# Reshaping a nanobody interface with V-ATPase subunit E

The target is V-ATPase subunit E from Parvarchaeum: MGLEKIAEHIEKETDTKVKRIVLEAQVKANSEINAAAKKADEIVKEAAERLNVLSEEKRNIERAKTNVERMNILKTAISDAFKESINNLYKAEDKFSKTKEYDKLLSVLIEEAKKSIGNDANIYLNKDDIKKLERKEKNLKVYDKNIFGIYAESKDGKISMDMSINKIIQSMEEKIARKVIDRLGK

The starting nanobody, numbered sequentially along its chain, is: QVQLVESGGGLAKPGGSLRLSCVATGTIFNIKAMGWYRQAPGKDRELVAEIKSDGSTNYADSVKGRFTISRDDAKNAVYLQMSDLKSEDTAVYYCNIPINYSGRVAFFYISYWGQGTRVTVSS

Modelled complex:
Amino acid sequence: MGLEKIAEHIEKETDTKVKRIVLEAQVKANSEINAAAKKADEIVKEAAERLNVLSEEKRNIERAKTNVERMNILKTAISDAFKESINNLYKAEDKFSKTKEYDKLLSVLIEEAKKSIGNDANIYLNKDDIKKLERKEKNLKVYDKNIFGIYAESKDGKISMDMSINKIIQSMEEKIARKVIDRLGK
Amino acid sequence: QVQLVESGGGLAKPGGSLRLSCVATGTIFNIKAMGWYRQAPGKDRELVAEIKSDGSTNYADSVKGRFTISRDDAKNAVYLQMSDLKSEDTAVYYCNIPINYSGRVAFFYISYWGQGTRVTVSS
């Protein structure tokens, strides 16, 4: 009876001690897991913030590219409106100059020239185009050569813009060709 | 603001040589093209020579083989070496830098010009 009770007591104390050791190890393990989880969350959060900054930078670059591409699409649409006449430019220029579309183009070109080189810019046109516009616009001058479109010059002559139909088409073709080359130049 | 300053004009005899220089100053970088134009009394301004950033050149037929255009990108400078000068080369010579400009509905060139340097060829 005494030996059996002593053995039972030792077994019970050993079980209690083992359970306490296991519990203390579990608490320590959970603490280390929680600390690692917190560090992992911080790493993910910092990576997400870096991705957001990079995404904003990429959006700004793509917005600038999209504005250029939108202008190229608009230039293609303008070029398509004139491309039906491009193969016949010498014969079709006079007919186009009498259309409402040409009159709208002149107004847009004058506005663009004033924005680029100043409201006091000298605007050169052919005689017929001046007659259409002289009531609405100031600083109109006859261009020495025949021109469809406009030529603009700052008062001091240091800045000029050639916005003739031929130069507009030429500049659009150069931009389109460069973008095609860039896409193909793998 | 962009400013172009030409120099090197003057009086020359037929068969002589002159070298024109033009320096661009101000807030302009990566100049893609530079050129020389000339305007004789009572005549229109005409292209003489143009040089692009890739080194390609374009010359008026009247000056081919006699004039050489070059550029120094470190100085934003363009030069016109004129040799075998003729009386018909007498003009005011202008430096030009065309810049591509993206407008609302179209692309344009904005051209910057200098004040000009006079070249006179007379016997």

All structures and effects on binding described here are computational predictions, not measurements.

## The CDR3 loop and the target's hydrophobic patch

The first variant changes the binder's valine 105 to glutamate and phenylalanine 108 to leucine, and the modeled complex suggests that binding loosens greatly. In the starting design, both residues sit in the CDR3 loop: Val105 rests on target Val108, and Phe108 lies on a hydrophobic patch formed by target Leu109, Met161, Met163 and Ile168.

The variant cannot be placed reliably on the target, so its new contacts are unknown. A charge on a nonpolar surface is a plausible cost, but this pair cannot separate the two substitutions. The starting design remains the running best.

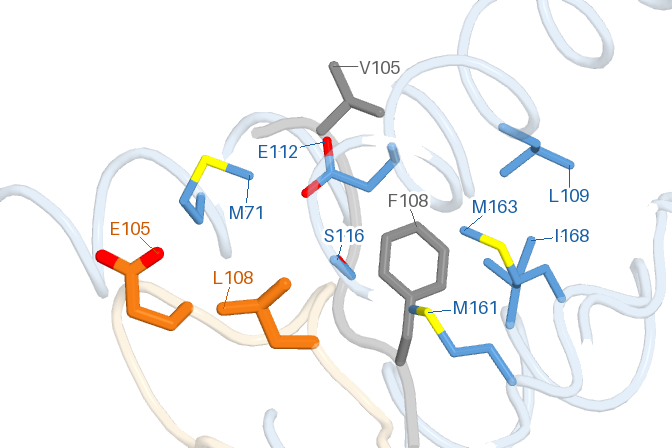
Valine 105 to glutamate and phenylalanine 108 to leucine, laid onto the earlier pose near target Leu109, Met161, Met163 and Ile168, with old side chains gray, new ones orange and target residues blue. Each close-up shows one of several predicted models, with close polar atoms joined by dashes; only those that persist from model to model count as bonds in the text.

## CDR3 and CDR1 beside the target's charged helix

Changing the binder's proline 98 to glutamate raises predicted binding. This CDR3 position has no stable contact with the target before or after, although binder Tyr109 now leans against target Lys167. The benefit may be indirect: proline restricts the backbone, and replacing it could let the loop settle differently. Glu98 is carried forward.

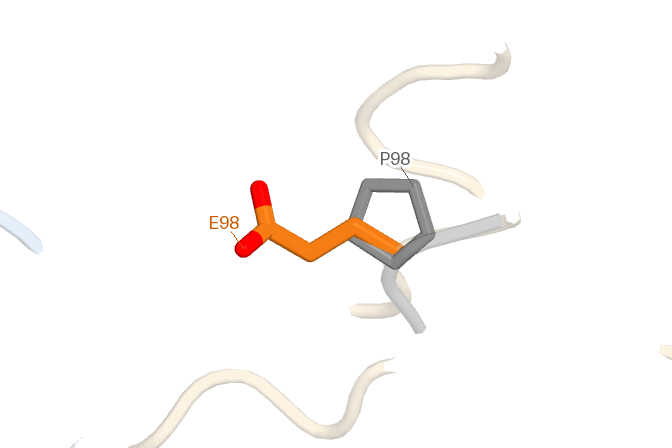
Proline 98 to glutamate, with no target residue near enough to be drawn.

In simulations, the variant changing CDR3 asparagine 100 to tyrosine is predicted to bind about as favorably as the running best. Asn100 has no consistent partner on the target, whereas Tyr100 forms a hydrogen bond with target Glu174. Such a bond can do little more than replace one with water, which may be why it adds nothing here. Asn100 stays.

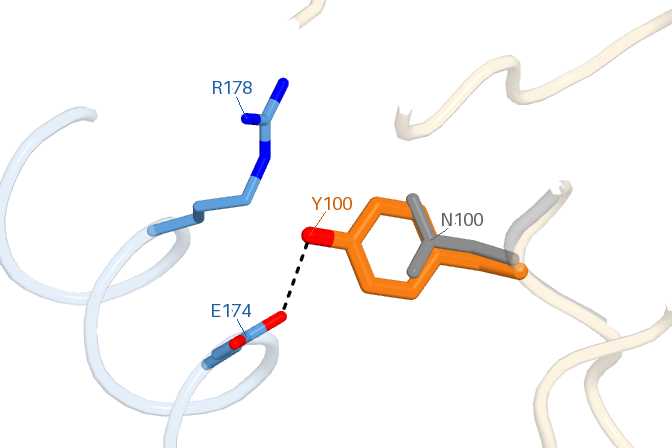
Asparagine 100 to tyrosine, with target Glu174 and Arg178.

With the binder's lysine 32 changed to arginine and tyrosine 109 to glycine, the modeled complex appears less stable than the running best. Tyr109 lies against target Lys167 and Ser171 and hydrogen-bonds to Glu174, while Gly109 only grazes target Ser160, Met161 and Asp162. In CDR1, Lys32 just reaches target Glu174, and Arg32 sits near the similarly positive target Lys167. Binder Gln115 also loses its contact with target Lys158.

Removing the side chain at 109 and making the backbone more flexible could explain the loss, though charge repulsion may contribute. Neither substitution is kept.

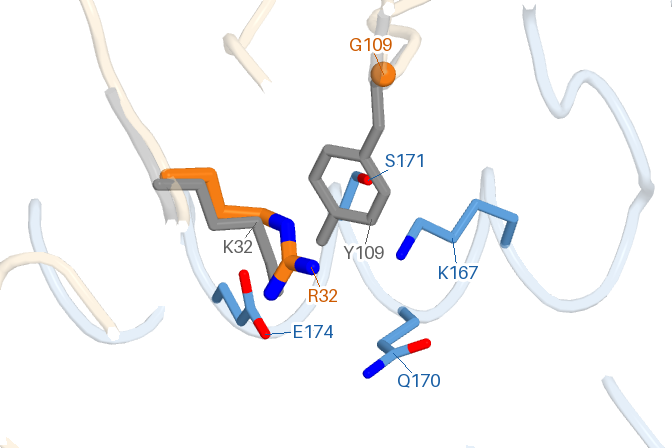
Lysine 32 to arginine and tyrosine 109 to glycine, with target Lys167, Ser171 and Glu174.

## The hydrophobic patch and the neighboring strand

The model suggests that changing the binder's asparagine 100 to aspartate and phenylalanine 108 to tyrosine leaves binding essentially unchanged. Asp100 gives a previously unengaged position a salt bridge with target Lys175, and Tyr108 touches the same residues as Phe108. Binder Arg104 and Val105 gain contacts with target Asp15 and Val18, respectively, while binder Phe107 loses its backbone hydrogen bond to target Ser171. The gains and the loss may offset each other, and the running best stands.

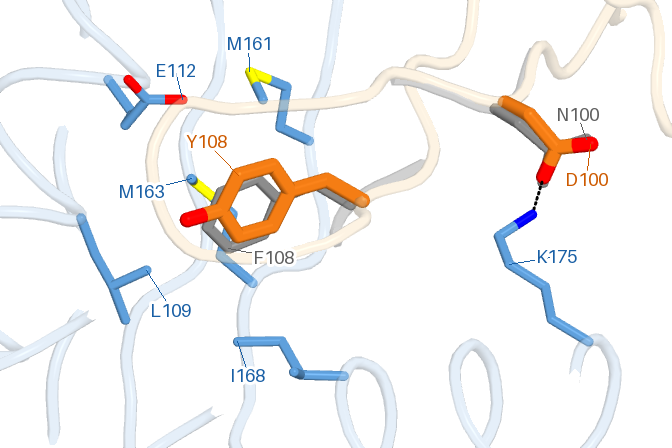
Asparagine 100 to aspartate and phenylalanine 108 to tyrosine, with the old binder laid onto the new pose near target Met161, Met163, Ile168 and Lys175.

Changing CDR3 isoleucine 110 to tyrosine makes predicted binding drop sharply. Ile110 rests on target Met161. Tyr110 keeps that contact, reaches target Ile117 and hydrogen-bonds to target Ser116, and salt bridges appear from binder Lys32 to target Glu174 and from binder Glu98 to target Lys167.

However, binder Tyr101 loses its own bond to target Ser116, and binder Val105 and Gln115 come away from the target. A large, rigid ring at 110 may make room for itself at its neighbors' expense. Ile110 stays.

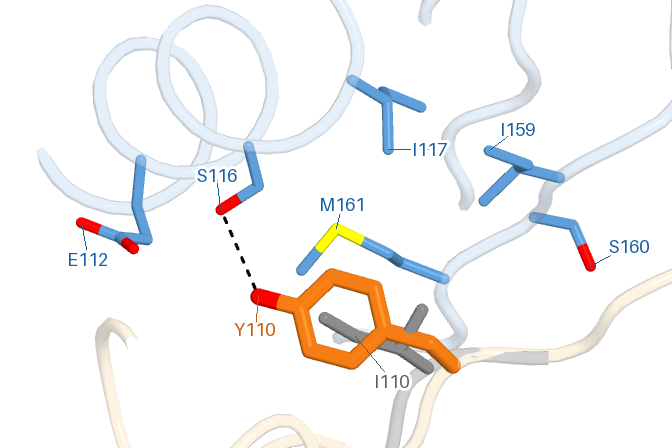
Isoleucine 110 to tyrosine, with target Ser116, Ile117 and Met161.

In simulations, changing only the binder's phenylalanine 108 to tyrosine gives computed binding about as favorable as that of the running best. Either ring contacts target Leu109, Glu112, Met161, Met163 and Ile168. The added hydroxyl finds no hydrogen bond on the target, so it seems to be tolerated without being useful. The substitution is not kept.

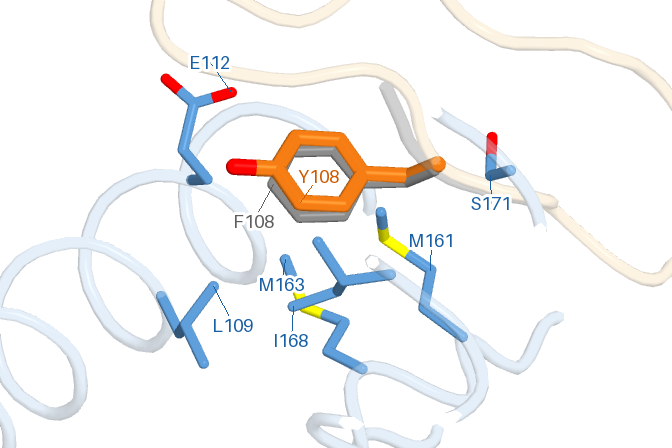
Phenylalanine 108 to tyrosine, with the old binder laid onto the new pose near target Leu109, Glu112, Met161, Met163 and Ile168.

With CDR3 serine 111 changed to isoleucine, the modeled complex appears far less stable than the running best. Both residues make the same backbone-to-backbone hydrogen bond with Ser160 in a target strand, so the contacts do not explain the loss. One possibility is that a bulky, branched side chain fits poorly where the backbones meet. Ser111 stays.

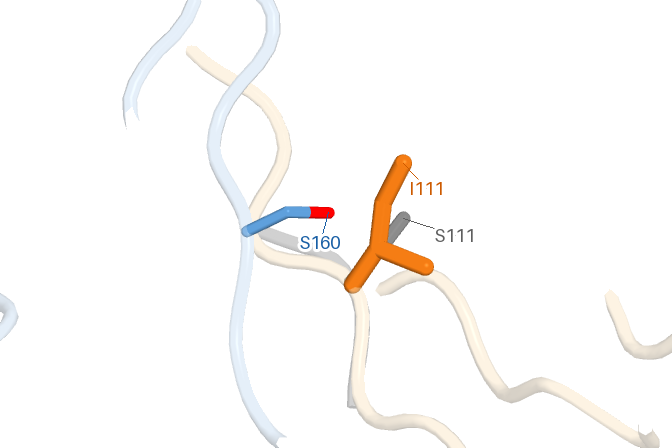
Serine 111 to isoleucine, with target Ser160.

The modeled complex suggests that changing the binder's phenylalanine 108 to leucine, this time alone, tightens binding. Leu108 touches only target Met163 and Ile168, giving up the ring's contacts with target Leu109, Glu112 and Met161. Binder Val105 shifts from target Val108 to Leu109, and binder Lys32 and Glu98 form salt bridges with target Glu174 and Lys167, respectively. Binder Asp44 is no longer close to the like-charged target Asp144, though binder Tyr101 loses its bond to target Ser116.

The smaller side chain may let the whole loop seat better. The result also points to Glu105 as the likely liability in the first variant. Leu108 joins Glu98 in the running best.

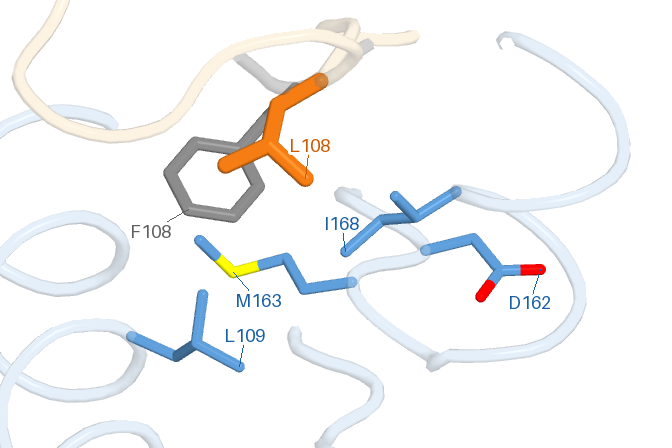
Phenylalanine 108 to leucine, with the old binder laid onto the new pose near target Leu109, Met163 and Ile168.

## Around target Lys167, Ile168 and Ser171

Changing the binder's lysine 32 to arginine and tyrosine 109 to glutamine raises binding, according to the model. Arg32 behaves much as Lys32 does, pairing with target Glu174 while lying near target Lys167. Where Tyr109 simply rests on target Ser171, Gln109 hydrogen-bonds to both Ser171 and Lys167. Binder Phe107 gains a backbone hydrogen bond to target Ser171 but leaves Ile168, and binder Tyr101 no longer presses against target Glu112.

An amide can both donate and accept hydrogen bonds, which plausibly suits this polar stretch of helix, although neither substitution is tested alone. Both are carried forward.

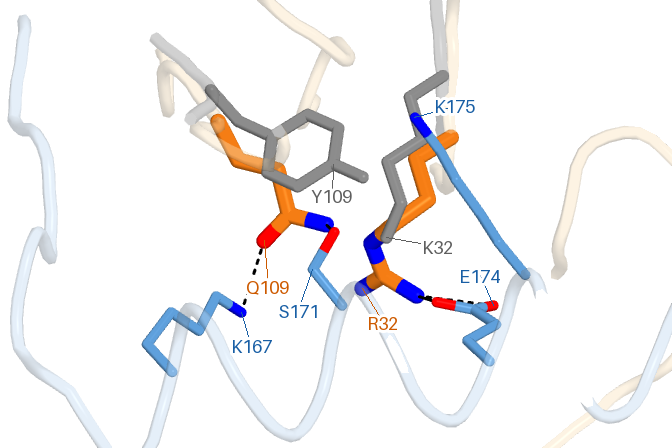
Lysine 32 to arginine and tyrosine 109 to glutamine, with target Lys167, Ser171 and Glu174.

The variant changing the binder's leucine 108 to tyrosine is predicted to bind less favorably than the running best. The ring adds target Leu109, Glu112 and Met161 to leucine's contacts. Meanwhile, binder Tyr101 loses its hold on that same Glu112 and Met161, and binder Asp54 loses a salt bridge with target Arg178.

Tyrosine matches phenylalanine at this position and leucine outperforms both, which suggests that fit matters more here than the breadth of contact. Leu108 stays.

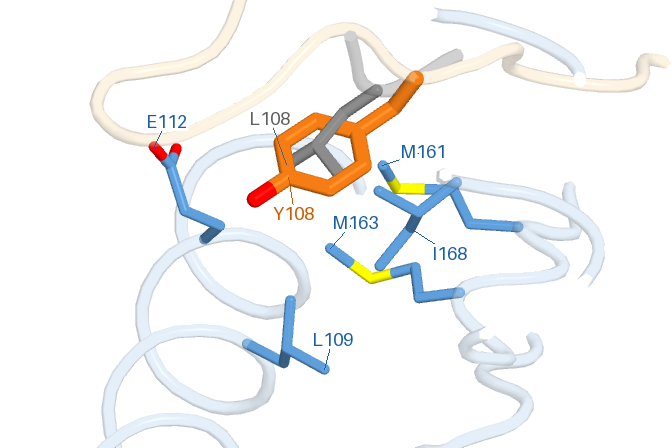
Leucine 108 to tyrosine, with target Leu109, Glu112, Met161, Met163 and Ile168.

## The middle of CDR3 and the target helices

With the binder's valine 105 changed to tyrosine and alanine 106 to aspartate, the modeled complex appears about as stable as the running best. Position 105 trades target Leu109 for Val108 and Glu112. Position 106 goes from brushing target Ile168 to making a backbone hydrogen bond with target Lys175.

Binder Tyr101 gains hydrogen bonds to target Ser116 and the Glu112 backbone, but binder Arg104 loses its salt bridge with target Glu111 and its contacts with Glu112. This looks like an even exchange, and neither substitution is kept.

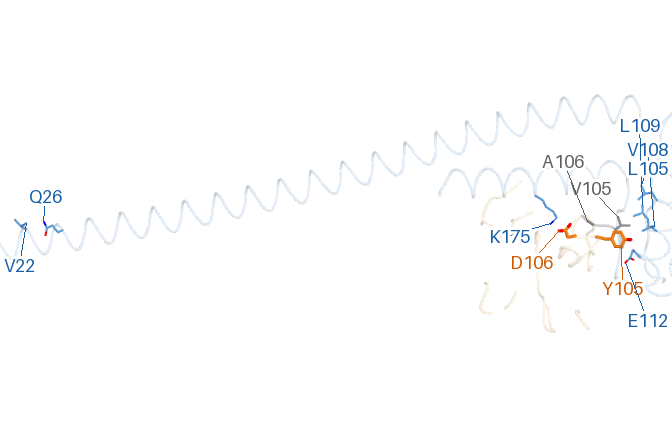
Valine 105 to tyrosine and alanine 106 to aspartate, with target Val108, Leu109, Glu112 and Lys175.

The model suggests that changing the binder's glutamine 109 to proline greatly loosens binding. Hydrogen bonds to target Lys167 and Ser171 give way to simple contact with Lys167. The salt bridges from binder Asp54 and Glu98 also disappear, as does the backbone bond between binder Arg104 and target Glu112.

Proline has no polar side chain and constrains the backbone. Together with the glycine variant, this suggests that the position needs hydrogen-bonding capacity and an ordinary backbone shape. Gln109 stays.

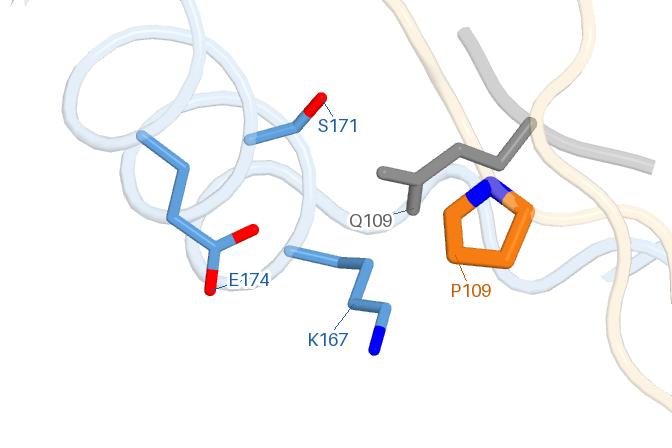
Glutamine 109 to proline, with target Lys167, Ser171 and Glu174.

Changing the binder's glycine 103 to tyrosine lowers predicted binding. Gly103 only skims target Glu112, while Tyr103 lies against both Glu112 and Val108. Binder Ser102 and Arg104 gain hydrogen bonds to target Lys175, and binder Val105 reaches target Met172.

In return, the salt bridges to target Glu111 and Arg178 are lost, and binder Tyr101 leaves target Met161. Glycine may permit a turn that tyrosine distorts. Gly103 stays.

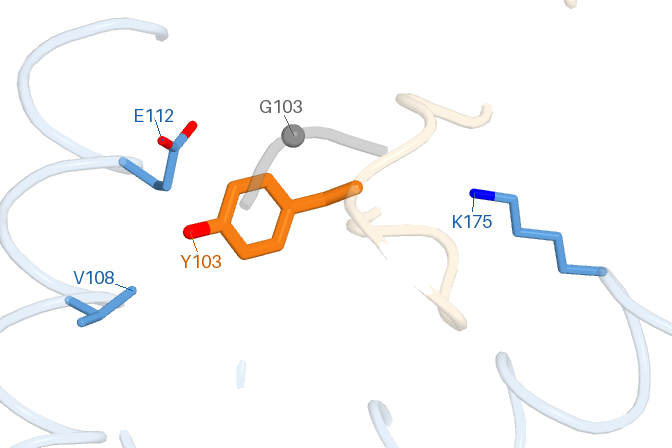
Glycine 103 to tyrosine, with the old binder laid onto the new pose near target Val108, Glu112 and Lys175.

## Nonpolar contacts along CDR3

In simulations, the variant changing the binder's phenylalanine 107 to valine and isoleucine 110 to methionine is predicted to bind far less favorably than the running best. Val107 keeps the backbone hydrogen bond to target Ser171 but loses the ring's packing against target Ser171, Met172 and Lys175. Met110 extends beyond target Met161 to Ser116 and Ile159. Binder Val105 moves from target Leu109 to Leu105, and binder Asp54 loses its salt bridge.

Valine is probably too short to cover the helix as phenylalanine does, though this pair alone cannot assign the loss. Neither substitution is kept.

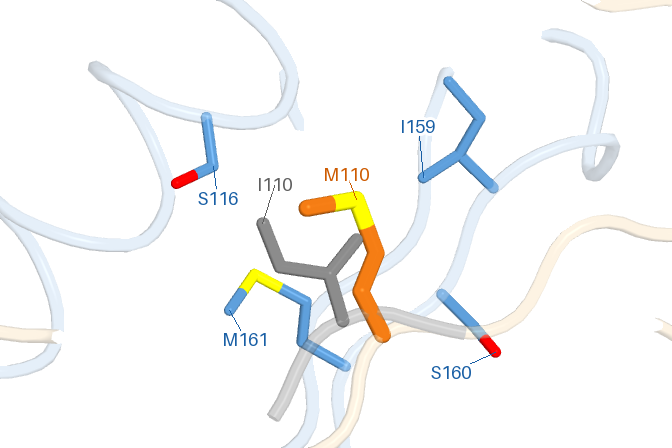
Isoleucine 110 to methionine, with target Ser116, Ile159 and Met161.

With the binder's valine 105 changed to isoleucine, the modeled complex appears about as stable as the running best. Ile105 keeps the contact with target Leu109 and adds target Val22 and Val108. As with tyrosine here, extra bulk brings no evident benefit, so valine may already cover enough of this surface. Val105 stays.

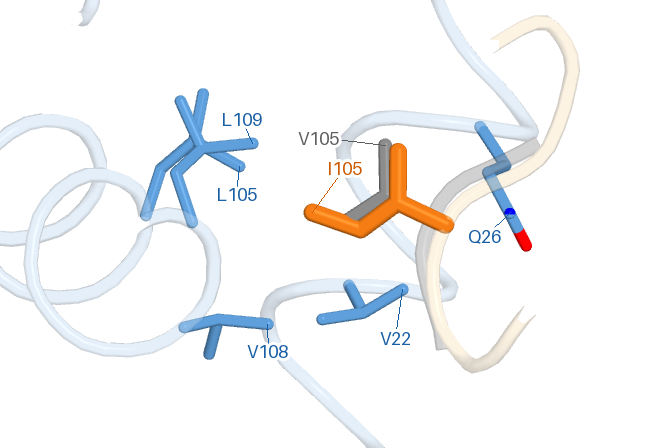
Valine 105 to isoleucine, with target Val22, Val108 and Leu109.

The modeled complex suggests that changing only the binder's isoleucine 110 to methionine leaves binding about the same. Met110 retains target Met161 and adds Ile159, while binder Tyr101 and Leu108 pick up target Ser116 and Leu109, respectively. A flexible nonpolar chain seems to fit where the tyrosine ring does not.

Because methionine is tolerated alone, the large loss when it is paired with Val107 most likely comes from removing Phe107. Ile110 stays.

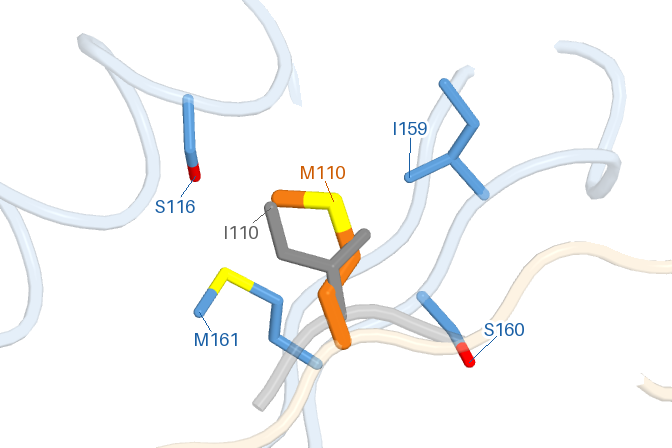
Isoleucine 110 to methionine, with target Ser116, Ile159, Ser160 and Met161.

## The whole interface

The best design overall carries lysine 32 to arginine, proline 98 to glutamate, phenylalanine 108 to leucine and tyrosine 109 to glutamine. Its interface is modeled with confidence, and it is predicted to bind far better than the starting nanobody.

Its sequence is: QVQLVESGGGLAKPGGSLRLSCVATGTIFNIRAMGWYRQAPGKDRELVAEIKSDGSTNYADSVKGRFTISRDDAKNAVYLQMSDLKSEDTAVYYCNIEINYSGRVAFLQISYWGQGTRVTVSS

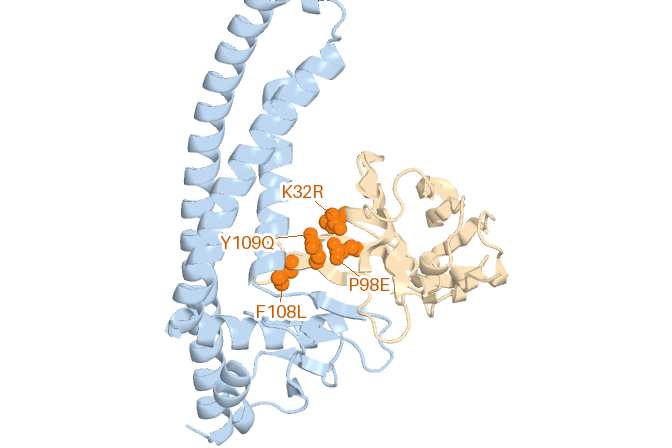
The whole final complex, with the target pale blue, the binder pale orange and the side chains that differ from the start as orange spheres.

The predictions favor a binder whose CDR3 supplies a nonpolar core of well-matched side chains. That means a large ring at 107 against target Ser171, Met172 and Lys175, leucine in preference to a ring at 108 against target Met163 and Ile168, and isoleucine or methionine at 110 on target Met161. Valine is enough at 105. Beside this core, binder Ser111 and Trp113 pair their backbones with target Ser160 and Lys158.

Around the core, the predictions favor polar partners for the target's helices. Binder Gln109 bonds to target Lys167 and Ser171, Glu98 pairs with target Lys167, and Arg32 with target Glu174. Binder Lys52, Asp54 and Arg104 add salt bridges to target Glu174, Arg178 and Glu111, respectively, though no variant tests them directly.

The predictions argue against tyrosine at binder positions 103 or 110, proline at 109 and isoleucine at 111. With less certainty, since they are tried only in pairs, they also argue against glutamate at 105, valine at 107 and glycine at 109. Added contacts alone are a poor guide on this target, where the modeled interface favors side chains that fit without displacing their neighbors.